Scientist: Our starting design is a nanobody against succinate dehydrogenase from Sulfitobacter.

Target: MIRACLFTAIVALSACAEVQTAADKTGRKAATSAVTEVIAINFPQVPKPLIETFTGCIIDNAAAVEVRELAKASIVGVDDDTVAVVRNVMSRPATQTCLRDRALTSL

Starting binder: QLQLVESGGGLVQAGGSMRLSCAASRNISNYIVGWHRQAPGKQRELVAKIILGFTSYADSVKGRFTISRDNTKNTVYLQMNSLKVEDTAVYYCAAQRPGEEEVYWGQGTQVTVSS

Co-folded model of the target and the binder:
């Protein structure tokens, strides 16, 4: 009984992982559009060549639920809640490390 | 044409502090700005760099040196604390716009740390 549940769970986890991976890729593409818009409008101090860097670092360090919220915003429109999600993810130590590592590649 | 002018160098005792300034002829808030140094007989090395509040430091200066900027003055600073004789060098300010090849350099300022 316990072993049968483990086999079922293992197969279910594999199928969920593949579906989650496909959803994550789709969600990341849509979320990229929303984050790019937030950075371009709400962080005008960011030089245009660095917008992709900021967007990538934010998406890479967002939780799955946050990526889905950002992806939703790319369809229904960016609003103040969208900007707040971006600011929250941007403030995380992991995001700051990502930005430091990728923004300071010259000089 | 961006011009950079360093100031604040001079003679200081080991263990002392000194603050270098790099004044730019125009707004540099969108530039990567860095401090490099060249000691006698050595190659020029990166000391610290900054863009948008993100900073990076050479291992030899971490915890002792702090790079910062004042957006209202188009000026970038290098605060140097706990100075050592091996920090003796000509210090150069450099600036580069992200995505461009050109690097603008200042003329350098001498820092001499005596024991």
């Amino acid at each position: 009984m316990i072993r049968a549940c483990l086999f079922t769970a293992i197969v279910a986890l594999s199928a969920c992982a593949e579906v989650q991976t496909a959803a994550d890729k789709t969600g990341r593409k849509a979320a990229t559009s929303a984050v790019t818009e937030v950075i371009a409008i709400n962080f005008p101090q960011v030089p245009k060549p660095l917008i992709e860097t900021f967007t990538g670092c934010i998406i890479d360090n967002a939780a799955a639920v946050e990526v889905r919220e950002l992806a939703k915003a790319s369809i229904v429109g960016v609003d103040d809640d969208t900007v707040a999600v971006v600011r929250n993810v941007m403030s995380r130590p992991a995001t700051q490390t990502c930005l430091r590592d990728r923004a300071l590649t010259s000089l | 044409q961006l011009q950079l002018v360093e100031s604040g160098g001079g003679l200081v005792q080991a263990g002392g502090s000194m603050r270098l300034s790099c004044a730019a002829s125009r707004n540099i808030s969108n530039y990567i700005v860095g401090w490099h140094r060249q000691a006698p007989g050595k190659q020029r090395e990166l000391v610290a760099k900054i863009i948008l509040g993100f900073t990076s430091y050479a291992d030899s200066v971490k915890g002792r040196f702090t790079i910062s900027r004042d957006n209202t003055k188009n000026t970038v600073y290098l605060q140097m604390n706990s100075l050592k004789v091996e920090d003796t060098a000509v210090y150069y300010c450099a600036a580069q716009r992200p995505g461009e090849e050109e690097v603008y350099w200042g003329q350098g300022t001498q820092v001499t740390v005596s024991s």

How does it sit?

Colleague: The structures and binding changes here are all computed, not measured in the lab. Numbering runs sequentially along each chain, without an antibody scheme. In CDR2, binder L52 and F54 lie against target F54, while binder K49 hydrogen-bonds to the backbone of target L104 and S106. Binder I32, H36 and V103 surround the target's last residue, L107, and binder N30 and P98 meet target P47.

Scientist: Does the A94K mutant bind more tightly than the start?

Colleague: No, predicted binding is far weaker. Binder A94, at the base of CDR3, only grazes target L107, and with lysine there is no reliably placed complex. A long, charged side chain probably fits poorly beside that leucine.

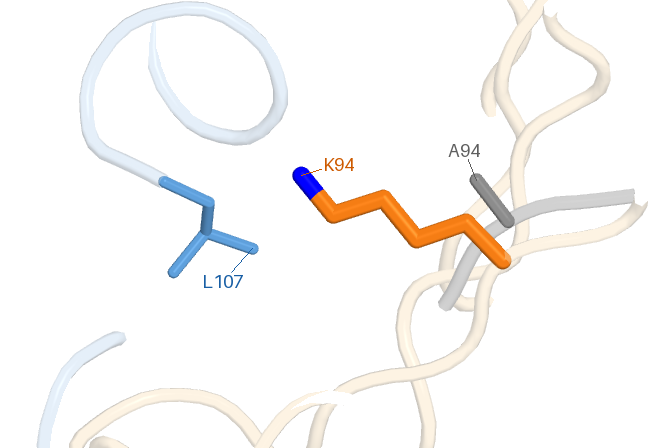
Binder A94K beside target L107, with the old side chain gray, the new one orange and target residues blue. In every panel, a dashed line is a polar contact in that particular model; the text goes by what most predictions agree on, which may be fewer bonds.

Scientist: Should I expect A95G with P98V to leave binding intact, or change it?

Colleague: Expect a change for the better, so this becomes the working design. In CDR3, proline rests on target P47 and L50, whereas valine meets P49 and L50. Binder position 95 skims target L107 either way. Contacts between binder L52 and target Q45, and binder F54 and target Q96, disappear. A more flexible loop may settle better on this nonpolar patch, but neither mutation can be credited alone.

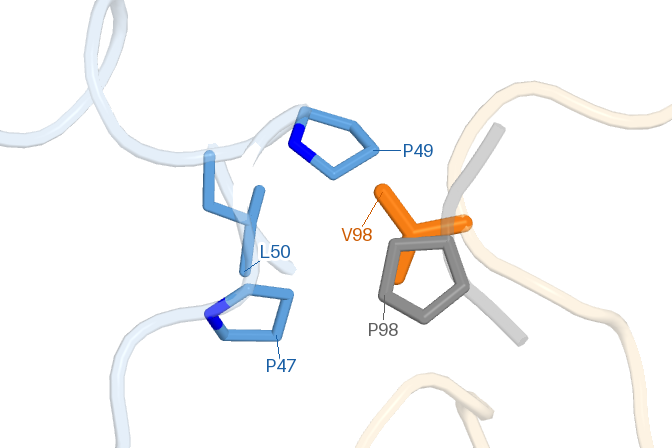
Binder P98V with target P47, P49 and L50.

Scientist: Would you rate N30D positive, negative or null for affinity?

Colleague: Null, by prediction, so the working design stands. Asparagine and aspartate are similar in size, and both rest against target P47 from CDR1.

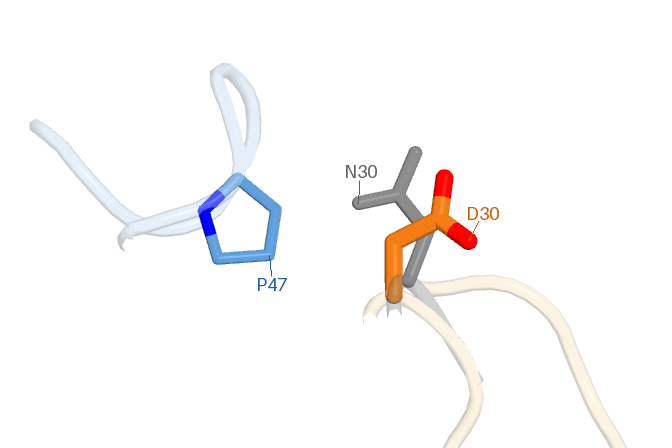
Binder N30D beside target P47.

Scientist: Would a mutant with S29M and G34D be preferred over the working design?

Colleague: No, the working design is predicted to bind far better. In CDR1, S29 brushes target P47 and G34 brushes target L107, while the mutant has no dependable binding position. Aspartate may bury a charge where only glycine fitted, though the methionine could also be responsible.

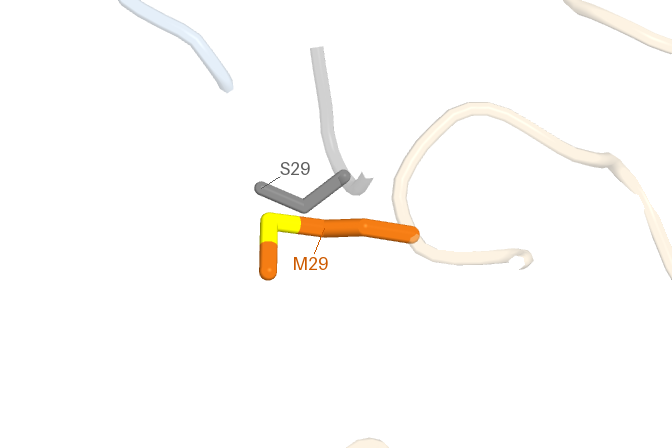
Binder S29M, with no target residue close enough to be drawn.

Scientist: Does A94K tighten binding now that CDR3 has changed?

Colleague: No, modelled binding is weaker, and alanine stays. Either side chain now contacts target L107. With lysine, however, binder H36 loses that leucine, binder F54 leaves target F54, and binder Q96 loses a hydrogen bond to target S106. New contacts elsewhere apparently don't compensate.

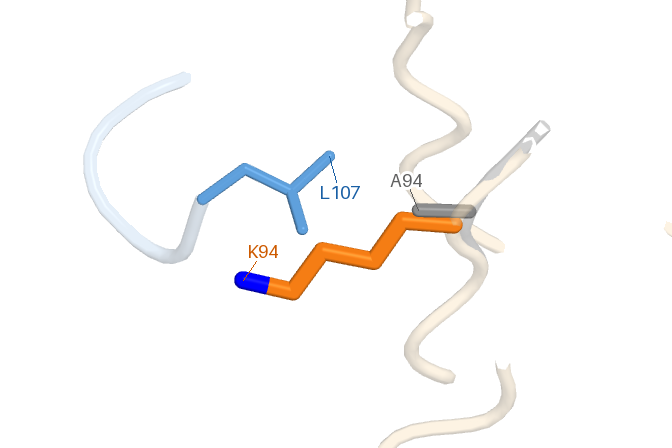
Binder A94K beside target L107.

Scientist: Does I50V change binding or leave it intact?

Colleague: It leaves predicted binding intact and isn't carried forward. Both residues sit in CDR2 at the fringe of target L104. Binder K49 picks up target L107 and binder L52 regains target Q45, without evident benefit.

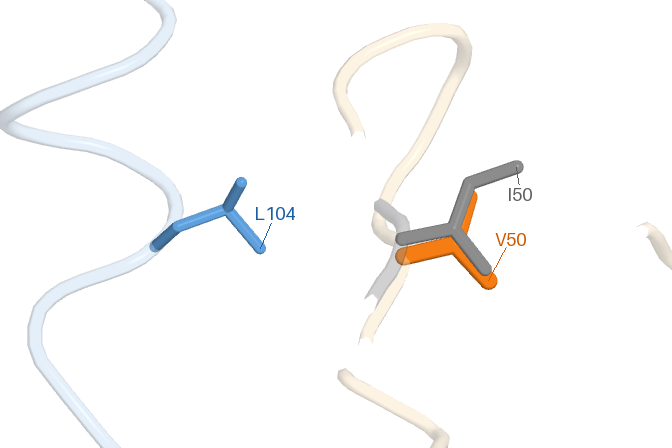
Binder I50V near target L104.

Scientist: Is binder F54W positive, negative or null?

Colleague: Strongly negative, in the prediction. The phenylalanine nestles among target F54, L99 and R100, all on helices. Tryptophan yields no convincing complex, suggesting that its larger ring doesn't fit there.

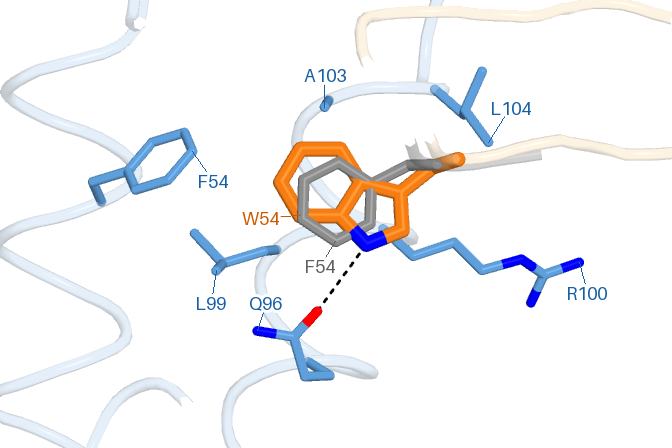
Binder F54W among target F54, Q96, L99, R100, A103 and L104.

Scientist: Would G53W be preferred for engaging the target?

Colleague: Yes, it is predicted to bind better and joins the working design. Glycine at this CDR2 position makes no lasting contact. Tryptophan lies against target F54 and hydrogen-bonds to target Q96. Its broad ring and NH donor seem suited to an aromatic surface with a polar neighbor.

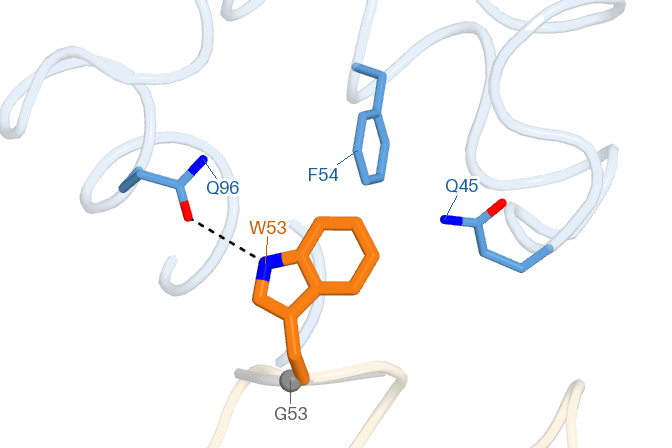
Binder G53W with target Q45, F54 and Q96.

Scientist: With binder W53 in place, does the F54W mutant bind more tightly?

Colleague: No, computed binding is again much weaker. Binder F54 here touches target F54, L99, R100 and L104, and the mutant can't be placed with any certainty. Crowding remains the likely reason.

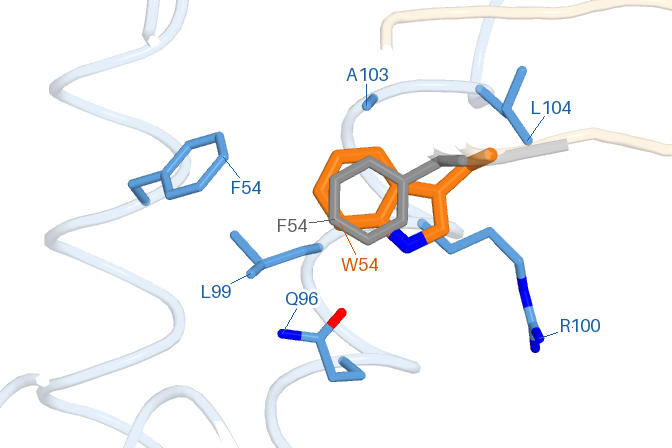
Binder F54W with target F54, Q96, L99, R100, A103 and L104.

Scientist: Should I expect F54L in the binder to change anything?

Colleague: Yes, expect better binding, and the working design takes it. Of phenylalanine's partners, leucine keeps only target L99, but binder W53 now reaches target M90. A smaller nonpolar side chain may let the adjacent tryptophan settle more fully, so a residue can lose contacts while the design improves.

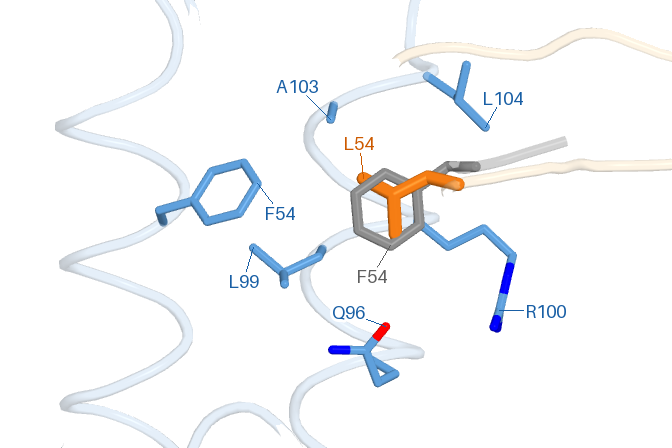
Binder F54L among target F54, Q96, L99, R100, A103 and L104.

Scientist: How would you rate N30D on this background?

Colleague: Most likely null for predicted affinity, so asparagine stays. The contact with target P47 persists, and binder A94 gains one with target L107. The added charge seems to matter little.

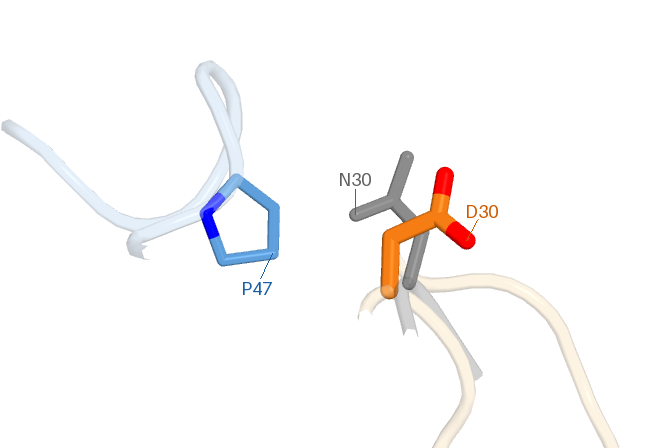
Binder N30D next to target P47.

Scientist: Would N30P be preferred, then?

Colleague: No, neither version is predicted to bind better. Proline only grazes target P47. Meanwhile binder A94 closes on target L107, and binder Q96 trades packing against that leucine for a hydrogen bond to its backbone. Snug contact at binder position 30 appears dispensable.

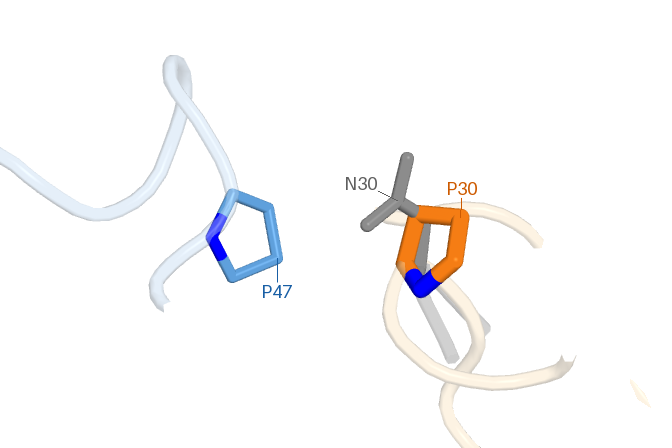
Binder N30P near target P47.

Scientist: Does a mutant with V33M and W53S bind more tightly than the working design?

Colleague: No, it is expected to bind more weakly. Binder position 33, in CDR1, hardly reaches target L107 either way. Serine gives up tryptophan's contacts with target F54, M90 and Q96, and binder I32 loses target L104. Removing the ring is a plausible cause, but the mutations aren't separated.

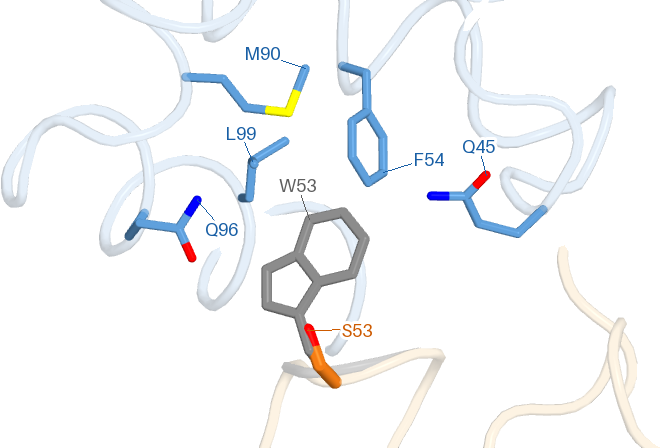
Binder W53S with target Q45, F54, M90, Q96 and L99.

Scientist: Would I50D preserve binding or change it?

Colleague: Change it, much for the worse, by prediction. Binder I50 has only slight contact with target L104, yet aspartate leaves no credible complex. Contacts don't explain that. Since valine is tolerated, a nonpolar residue here may support the shape of CDR2.

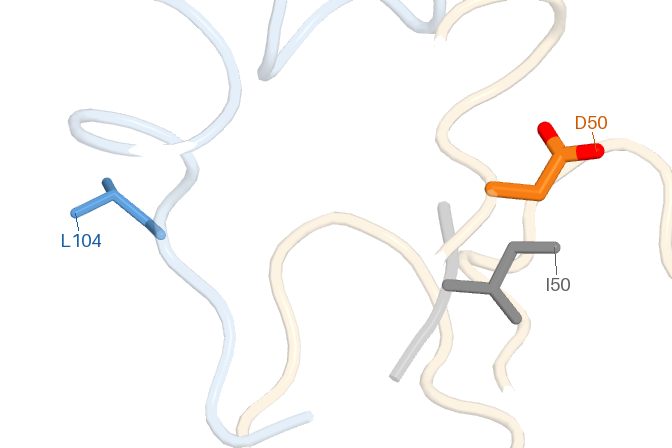
Binder I50D near target L104.

Scientist: Positive, negative or null for I28T with N30D?

Colleague: Null, as modelled, and neither is kept. In CDR1, position 28 has no consistent target partner before or after, and position 30 stays against target P47.

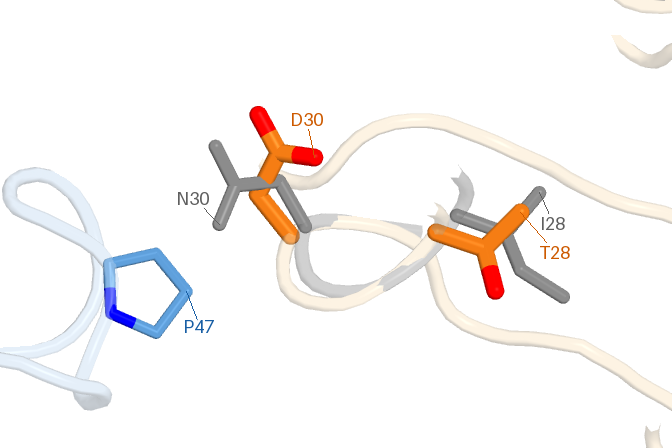
Binder I28T and N30D with target P47.

Scientist: Would I51V with W53E be preferred over the working design?

Colleague: No, the working design is expected to bind far better. In CDR2, valine keeps target L104 and adds A103, but glutamate holds none of tryptophan's partners. Binder I32, H36 and L52 also lose target L104, L107 and V46, respectively. A charge probably suits the patch around target F54 and M90 poorly, although valine's share is unknown.

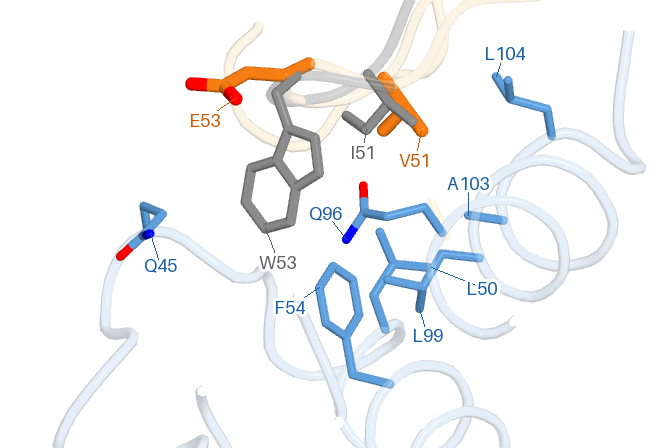
Binder I51V and W53E with target Q45, L50, F54, Q96, L99, A103 and L104.

Scientist: Which design ranks best overall?

Colleague: The one carrying G53W, F54L, A95G and P98V. It is predicted to bind far better than the start, with a confidently modelled interface.

Its sequence: QLQLVESGGGLVQAGGSMRLSCAASRNISNYIVGWHRQAPGKQRELVAKIILWLTSYADSVKGRFTISRDNTKNTVYLQMNSLKVEDTAVYYCAGQRVGEEEVYWGQGTQVTVSS

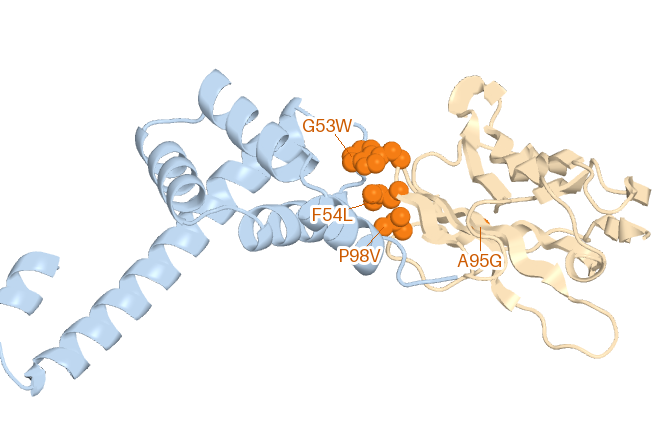
The whole final complex, target pale blue and binder pale orange, with side chains that differ from the start as orange spheres.

Scientist: What does this target want from a binder?

Colleague: The predictions favor a mostly nonpolar CDR2 with its bulk carefully placed: tryptophan at 53 against target F54, M90 and Q96, and leucine at 54 against target L99. Binder I51 covers target L104, and binder L52 spans target Q45 to P47 and F54. Binder K49 and T55 add hydrogen bonds, to the target's tail backbone and R100 respectively.

Around target L107, the favored design retains binder I32, H36, Q96 and V103. In CDR3 it pairs G95 with V98, the valine meeting target P49 and L50. Binder position 30 tolerates aspartate or proline without gain.

On the binder, the predictions argue against tryptophan at 54, lysine at 94 and aspartate at 50, as well as S29M with G34D and the pairs that replace W53 with serine or glutamate. Even a position with little target contact can be a poor place for a charge.